A minibinder against the Methanobrevibacter UPF0305 protein mru_2069

The target, mru_2069: MKSSVLLEEIKENIQNYDIDHIKENLKKEDINPISKQVSEFNLKNYDEIMETKISEEDDFEISDEMIYSMKNEIDLFFKGCSPESEDSFKKFIESICLYLSLIAKKPLHPVGMDFKNGNTVHEEIEDGNTVYYCDLKEYFGKQEKDYYTCKFCVCKTV

The starting binder, 83 residues long: SPSLKLLKRITLHSLRIAIFFADDFGLPKEVEEIIELYKDKVEKAKSVKEVKELIENFIEAISGYSPDVNPIIRMMKGIAAFV

Predicted structure:
Amino acid sequence: MKSSVLLEEIKENIQNYDIDHIKENLKKEDINPISKQVSEFNLKNYDEIMETKISEEDDFEISDEMIYSMKNEIDLFFKGCSPESEDSFKKFIESICLYLSLIAKKPLHPVGMDFKNGNTVHEEIEDGNTVYYCDLKEYFGKQEKDYYTCKFCVCKTV
Amino acid sequence: SPSLKLLKRITLHSLRIAIFFADDFGLPKEVEEIIELYKDKVEKAKSVKEVKELIENFIEAISGYSPDVNPIIRMMKGIAAFV
Repeated sequence: MKSSVLLEEIKENIQNYDIDHIKENLKKEDINPISKQVSEFNLKNYDEIMETKISEEDDFEISDEMIYSMKNEIDLFFKGCSPESEDSFKKFIESICLYLSLIAKKPLHPVGMDFKNGNTVHEEIEDGNTVYYCDLKEYFGKQEKDYYTCKFCVCKTV
Repeated sequence: SPSLKLLKRITLHSLRIAIFFADDFGLPKEVEEIIELYKDKVEKAKSVKEVKELIENFIEAISGYSPDVNPIIRMMKGIAAFV
């Protein structure tokens, strides 16, 4: 599938998501710091997705098998949830994950996310290019039973 | 088997993501309170066995609040299976 085709599917899937709900939550003074970081990340990615256009020159092929594998892992993760969660939140998370991993080549978690005892995702500049590392990808990326998307994440292990 | 340090890092990571899911799914406030309680308990845990027991107790504690806790339960069951 062309990256431009996947991007248009992603835009169609998220354009009606209730991002105002996310913005309302961010205004709360007692918001959990993790929820704040993830919510800001999701809003940034939503805006980037909706504003991104792939020119014919920048268009590239994405493996249909990779797209299917990611969608299947996310389907298993949300299996048994309410219909509302599957029709809305799942599609939102799926669309962001597909965009970041397969189109933008960016991490699935916020860079510099602090969990009190260390960051999960780091970035470094190597030969003028941004390279991403994840402390936990070695563990999560190998787990067949854990329904994680980490094996699709662009982060390198240490 | 993971080391205690690694097990605590992966468990705490998953509990922090669970807080986000609870907020965004609109789960009952009690679910987020249970997540925060168990986050603190895992931070203080002193053995792999203790962390596994905390994970199992956490899964039981949030079960039945909503079908939308299922992704949280899946994450935690996955971790417990490696202990």

The binder engages the target mainly through helices 1 and 4. The site offers aromatic surfaces around target Phe77 and Phe89 and around Tyr139 and Phe140, bordered by polar side chains and exposed loop backbone. All structures and effects on binding here come from computational prediction and scoring of the interface, not from measurement. Each design makes substitutions in the current lead, the best binder so far.

The first design changes Ile10 to Ser in helix 1, where isoleucine rests against target Tyr139 and Phe140. The ranking hardly moves, and the starting binder remains the current lead. Serine touches the same rings, suggesting that a large hydrophobic group is dispensable here.

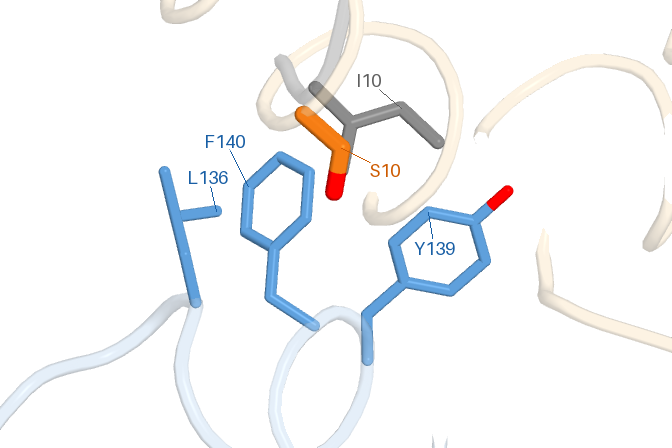
Ile10 to Ser, with the old side chain gray, the new one orange, and target Leu136, Tyr139 and Phe140 blue. The close-ups each come from a single predicted structure, whose polar contacts are dashed; the discussion ignores those that don't recur across predictions.

Ile19 to Gln, beside target Asn32, is paired with Phe82 to Asn in helix 4, where the ring lies against target Tyr139 and Gln143. The pair scores about level and is set aside. Gln19 still meets Asn32, while Asn82 trades packing for a hydrogen bond to Gln143, perhaps an even exchange.

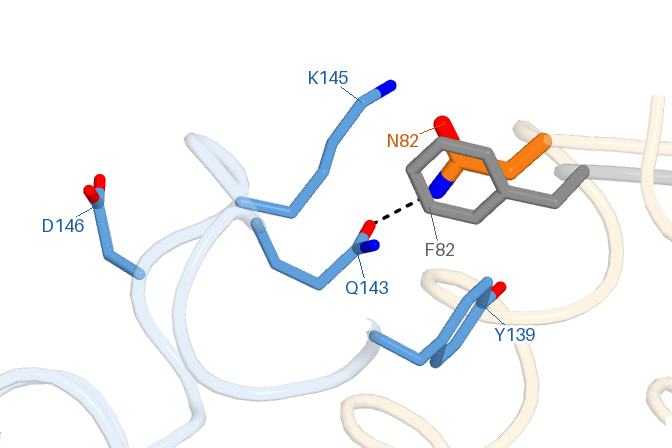
Phe82 to Asn, with target Tyr139, Gln143, Lys145 and Asp146.

Phe82 to Asp replaces the same ring with a carboxylate. This design ranks higher and becomes the current lead. Asp82 packs against target Tyr139, hydrogen-bonds to it and forms a salt bridge with target Lys145, although some contacts elsewhere disappear. Since the design with the similarly shaped but neutral asparagine brought no gain, charge is the likely advantage.

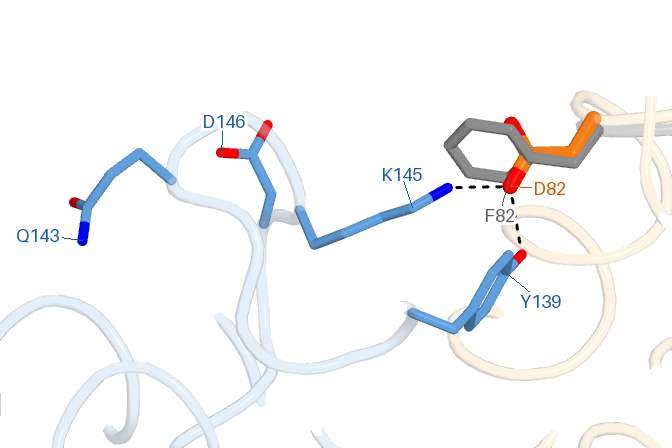
Phe82 to Asp, with target Tyr139, Gln143, Lys145 and Asp146.

Next come Asp24 to Thr and Asp68 to Asn. In the current lead, Asp24 only grazes the target, whereas Asp68 in helix 4 hydrogen-bonds to target Ser82 and Ser85. The score is essentially unchanged, and neither is kept. Thr24 reaches target Phe89, and Asn68 preserves the serine bonds, which apparently need no charge.

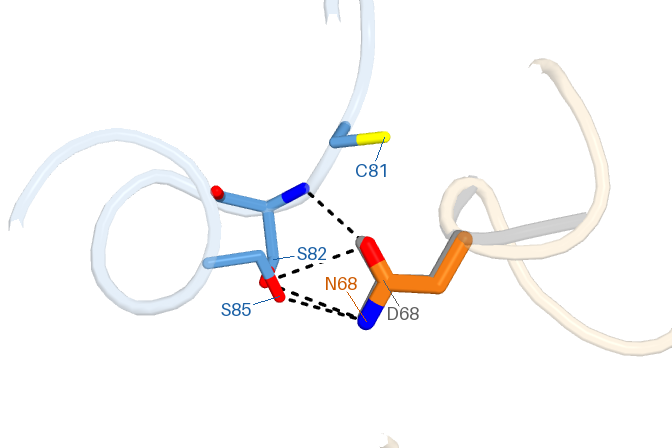
Asp68 to Asn, with target Cys81, Ser82 and Ser85.

Phe20 to Tyr alters a helix 1 ring lying against target Val38 and Phe89, while Asp24 to Gln lengthens its loosely engaged neighbour. The result is superior by the score, and both are carried forward. Tyr20 retains the packing and adds a hydrogen bond to target Asn42, and Gln24 settles against Phe89. The added hydroxyl or the longer reach could be responsible, but their effects cannot be separated.

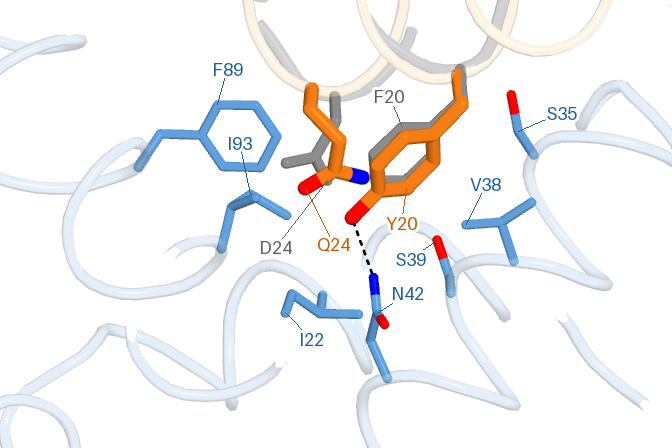
Phe20 to Tyr and Asp24 to Gln, with target residues including Val38, Ser39, Asn42 and Phe89.

Ile10 to Thr, against target Tyr139 and Phe140, accompanies Glu32 to Arg in helix 2, where glutamate hydrogen-bonds to target Asn32. The design ranks alongside the current lead, which stays. Thr10 keeps the aromatic contacts, and Arg32 leans on Asn32. Helix 2 loses its hydrogen bonds to that residue, possibly offset by new ones from helix 1.

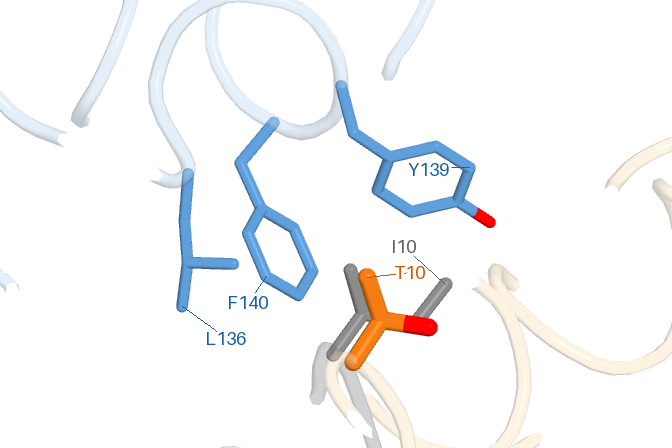
Ile10 to Thr, with target Leu136, Tyr139 and Phe140.

Arg16 to Asn and Phe25 to Met both fall in helix 1. The arginine touches target Ile34 and Phe115 and bonds to the latter's backbone; the phenylalanine meets target Phe78, Ser85 and Phe89. Together the substitutions rank higher, giving a new current lead. Asn16 keeps the packing without the backbone bond, and Met25 retains only Phe89. Binder Pro71 and Arg74 gain contact with target Phe78 and Phe77, respectively, so reduced bulk may let helix 4 sit better.

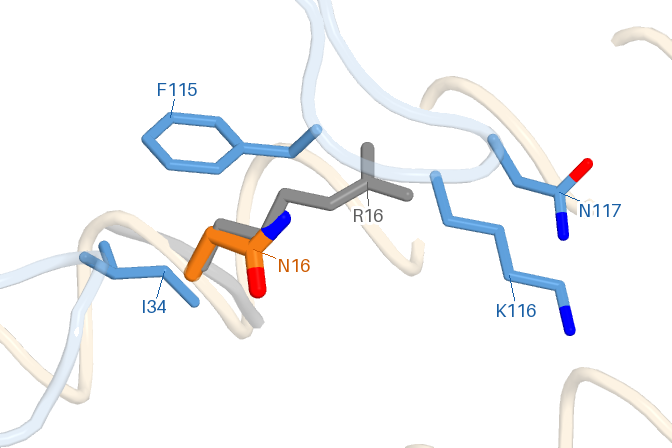
Arg16 to Asn, with target Ile34, Phe115, Lys116 and Asn117.

In helix 2, Glu36 to Ser replaces a hydrogen-bond partner of target Asn32, and Glu43 to Arg reverses a charge at the fringe of target Lys116 and Asn117. The outcome is a near tie, and neither is adopted. Both new side chains lack a persistent target contact, which suggests that this edge contributes little.

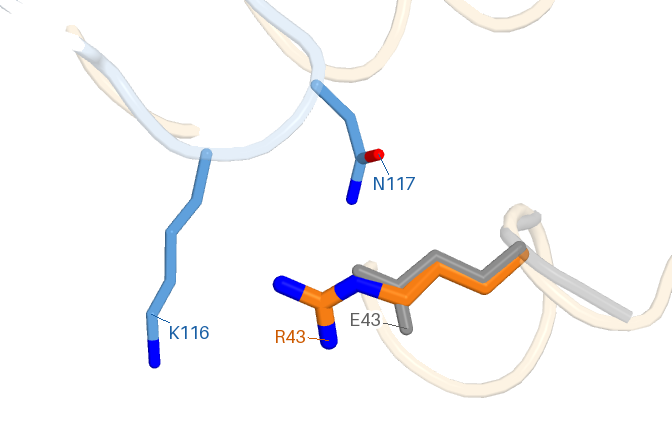
Glu43 to Arg, with target Lys116 and Asn117.

Leu12 to Tyr, where helix 1 touches target Asn117, is combined with Glu32 to His, at a hydrogen bond to target Asn32. With the score about equal, the current lead stands. Tyr12 shifts onto target Lys116 and His32 disengages; elsewhere, new hydrogen bonds may balance lost packing.

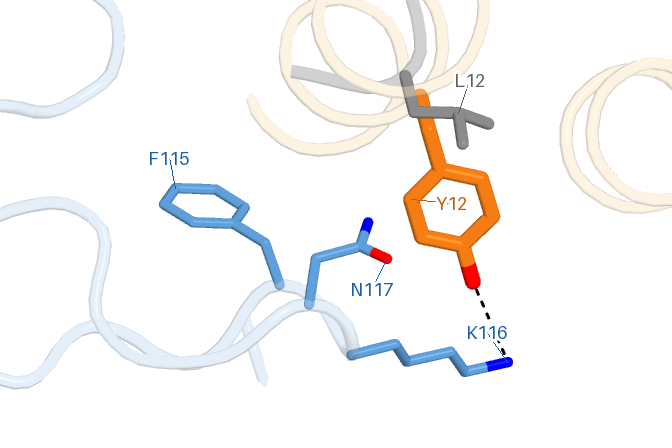
Leu12 to Tyr, with target Phe115, Lys116 and Asn117.

Glu43 to Asp shortens the side chain that skims target Lys116 and Asn117. It makes no appreciable difference to the rank and is dropped. Aspartate is just as loosely engaged, as befits a peripheral position.

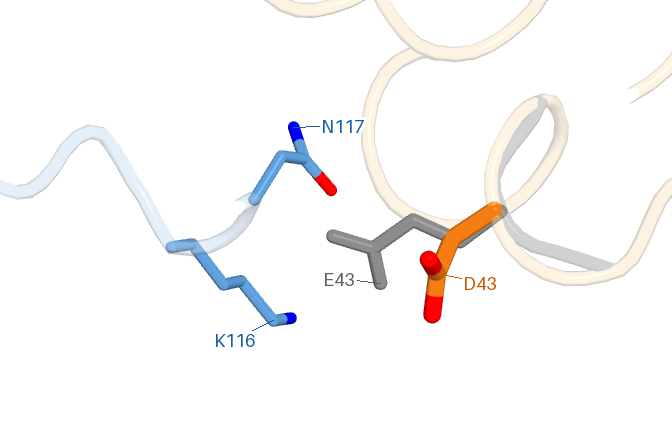
Glu43 to Asp, with target Lys116 and Asn117.

Leu12 to Glu and Asn16 to Ala alter residues lying against target Asn117 and against target Ile34 and Phe115, respectively. The design roughly matches the current lead without replacing it. Glu12 only brushes Asn117, while Ala16 keeps its neighbours, so a methyl group seems sufficient there.

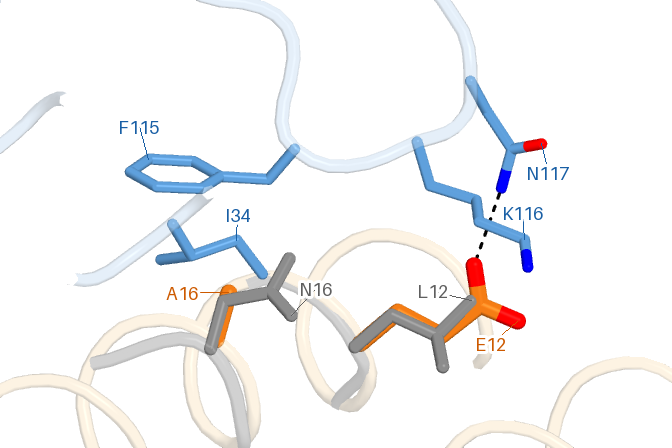
Asn16 to Ala and Leu12 to Glu, with target Ile34, Phe115, Lys116 and Asn117.

Gln24 to Trp, beside target Phe89, comes with Arg74 to Gln. The arginine, in helix 4, lies along target Phe77, Lys79 and Tyr147 and hydrogen-bonds to the backbone of Phe77 and Lys79. This design is inferior by the score and is discarded. Trp24 spreads across target Tyr17, Ile22, Ser39, Phe89 and Phe92, but Gln74 retains only Tyr147. Losing the backbone bonds may outweigh the added packing, or tryptophan may crowd the site; neither substitution is tested alone.

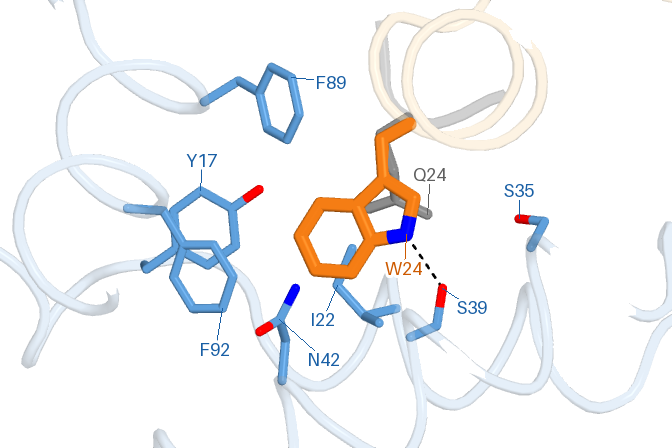
Gln24 to Trp, with target residues including Tyr17, Ile22, Ser39, Phe89 and Phe92.

Pro67 to Glu changes a helix 4 residue that abuts target Cys81. The rank holds steady, and proline stays. Glutamate touches both Cys81 and target Ser82, but the extra contact appears to add little.

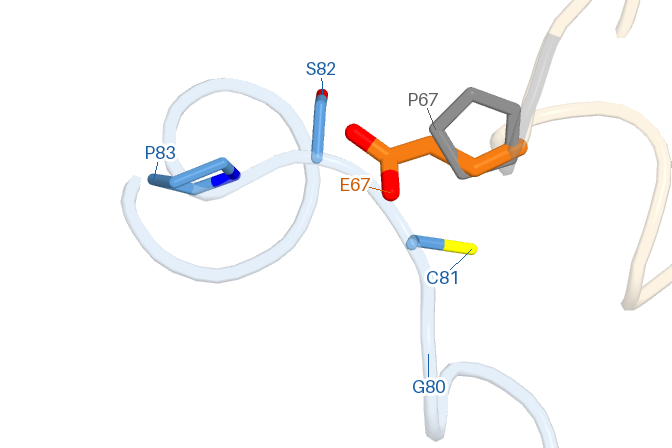
Pro67 to Glu, with target Gly80, Cys81, Ser82 and Pro83.

Asp23 to Tyr replaces a helix 1 residue that hydrogen-bonds to target Asn25 and touches target Ser35. It scores on a par with the current lead and is not retained. Tyrosine bonds to the Asn25 backbone and covers target Asn25, Ile31 and Ser35. The contacts do not explain why this wider footprint earns nothing.

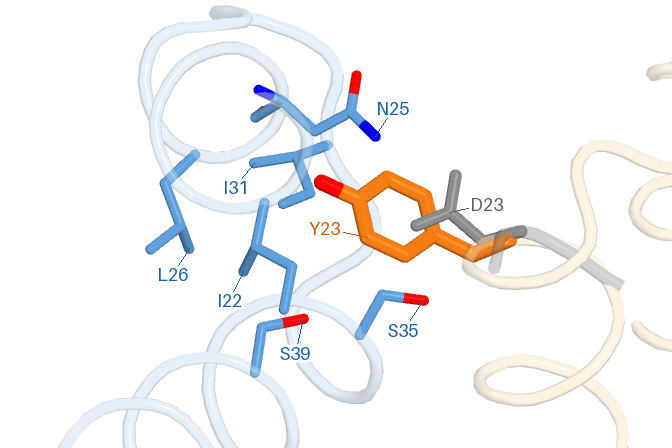
Asp23 to Tyr, with target residues including Asn25, Ile31 and Ser35.

Phe21 to Leu, against target Phe77 and Phe89, is joined by Asn70 to Lys, where helix 4 hydrogen-bonds to the backbone of target Gly80. The combination ranks higher and takes over as the current lead. Leu21 contacts the same rings, and Lys70 keeps the bond while also packing against Gly80. Leucine may fit the aromatic surface more easily, or lysine's long chain may cover the loop better; neither can be credited alone.

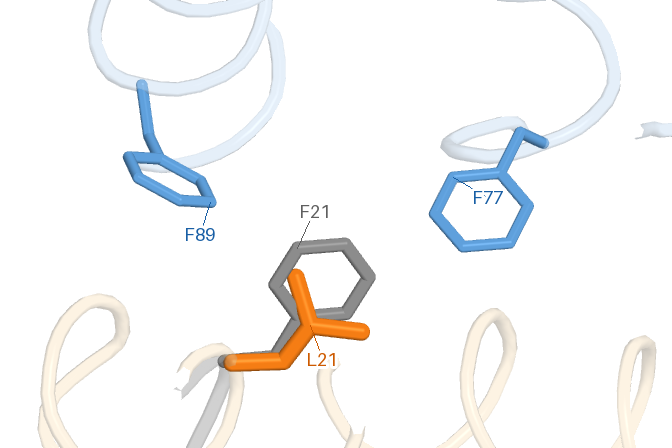
Phe21 to Leu, with target Phe77 and Phe89.

Pro2 to Leu changes a loop residue in slight contact with target Tyr139, and Ile19 to Val trims a side chain touching target Asn32 and Ile34. The score barely shifts, leaving the current lead in place. Leu2 rests on Tyr139 while Val19 loses Ile34, effects that may cancel.

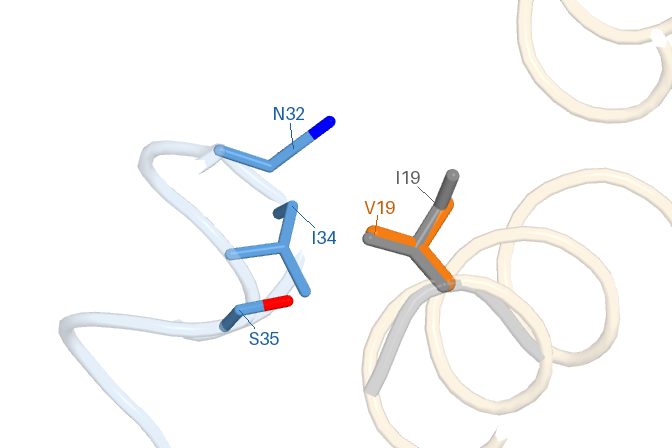
Ile19 to Val, with target Asn32, Ile34 and Ser35.

Ile10 to Val, against target Tyr139 and Phe140, is paired with Gly78 to Ala, where helix 4 just reaches Tyr139. The design ranks about the same, and neither is kept. Val10 preserves the ring contacts, as serine and threonine do, and the Ala78 backbone bonds to target Lys145 with no evident net benefit.

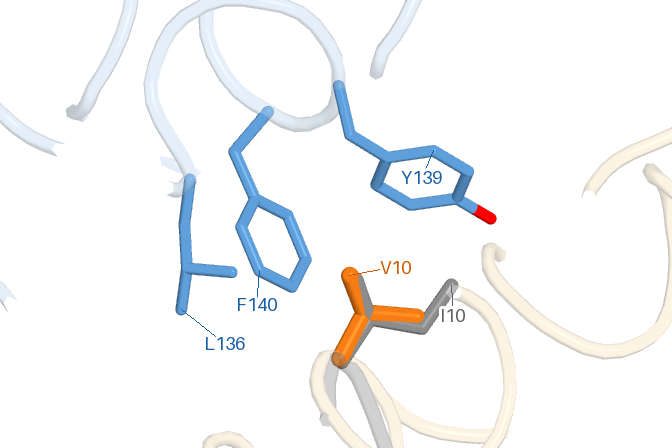
Ile10 to Val, with target Leu136, Tyr139 and Phe140.

The best design overall carries Arg16 to Asn, Phe20 to Tyr, Phe21 to Leu, Asp24 to Gln, Phe25 to Met, Asn70 to Lys and Phe82 to Asp. It ranks far higher than the start, and its interface is predicted with confidence.

Its sequence is: SPSLKLLKRITLHSLNIAIYLADQMGLPKEVEEIIELYKDKVEKAKSVKEVKELIENFIEAISGYSPDVKPIIRMMKGIAADV

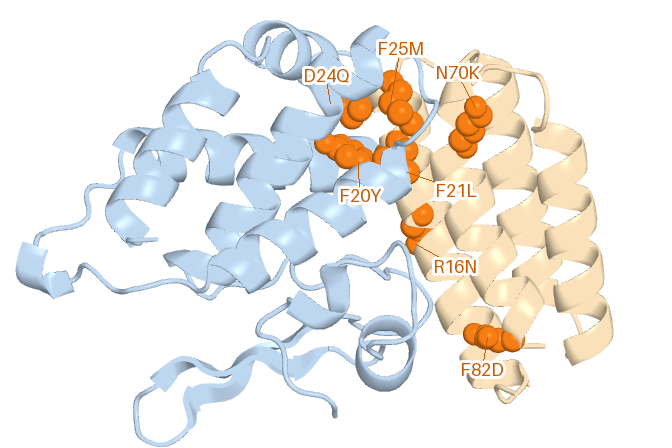
The final complex, with the target pale blue, the binder pale orange and the substituted side chains as orange spheres.

The predictions favor a binder that covers this target's aromatic surfaces and pairs with the polar groups around them. In helix 1, they favor Tyr20 against target Val38 and Phe89 with a hydrogen bond to Asn42, a polar Gln24 reaching target Ser39, and the moderately sized hydrophobic Leu21 and Met25 around Phe89, although each entered as part of a pair. Binder Arg9 pairs with target Asp135 and His13 lies against target Leu136 and Phe140, but neither is varied. Binder positions 10 and 16 tolerate small side chains.

In helix 4, the predictions favor long basic residues at 70 and 74 along the target backbone from Phe77 to Gly80, a hydrogen-bonding residue at 68 for the target serines, and, most directly supported, a carboxylate at 82 beside target Lys145. The unvaried Pro71 and Met75 supply nonpolar packing against target Phe77. The combination to avoid is a bulky tryptophan at binder position 24 with loss of Arg74. Changes along helix 2, or extra contacts at the rim, offer little gain in predicted binding.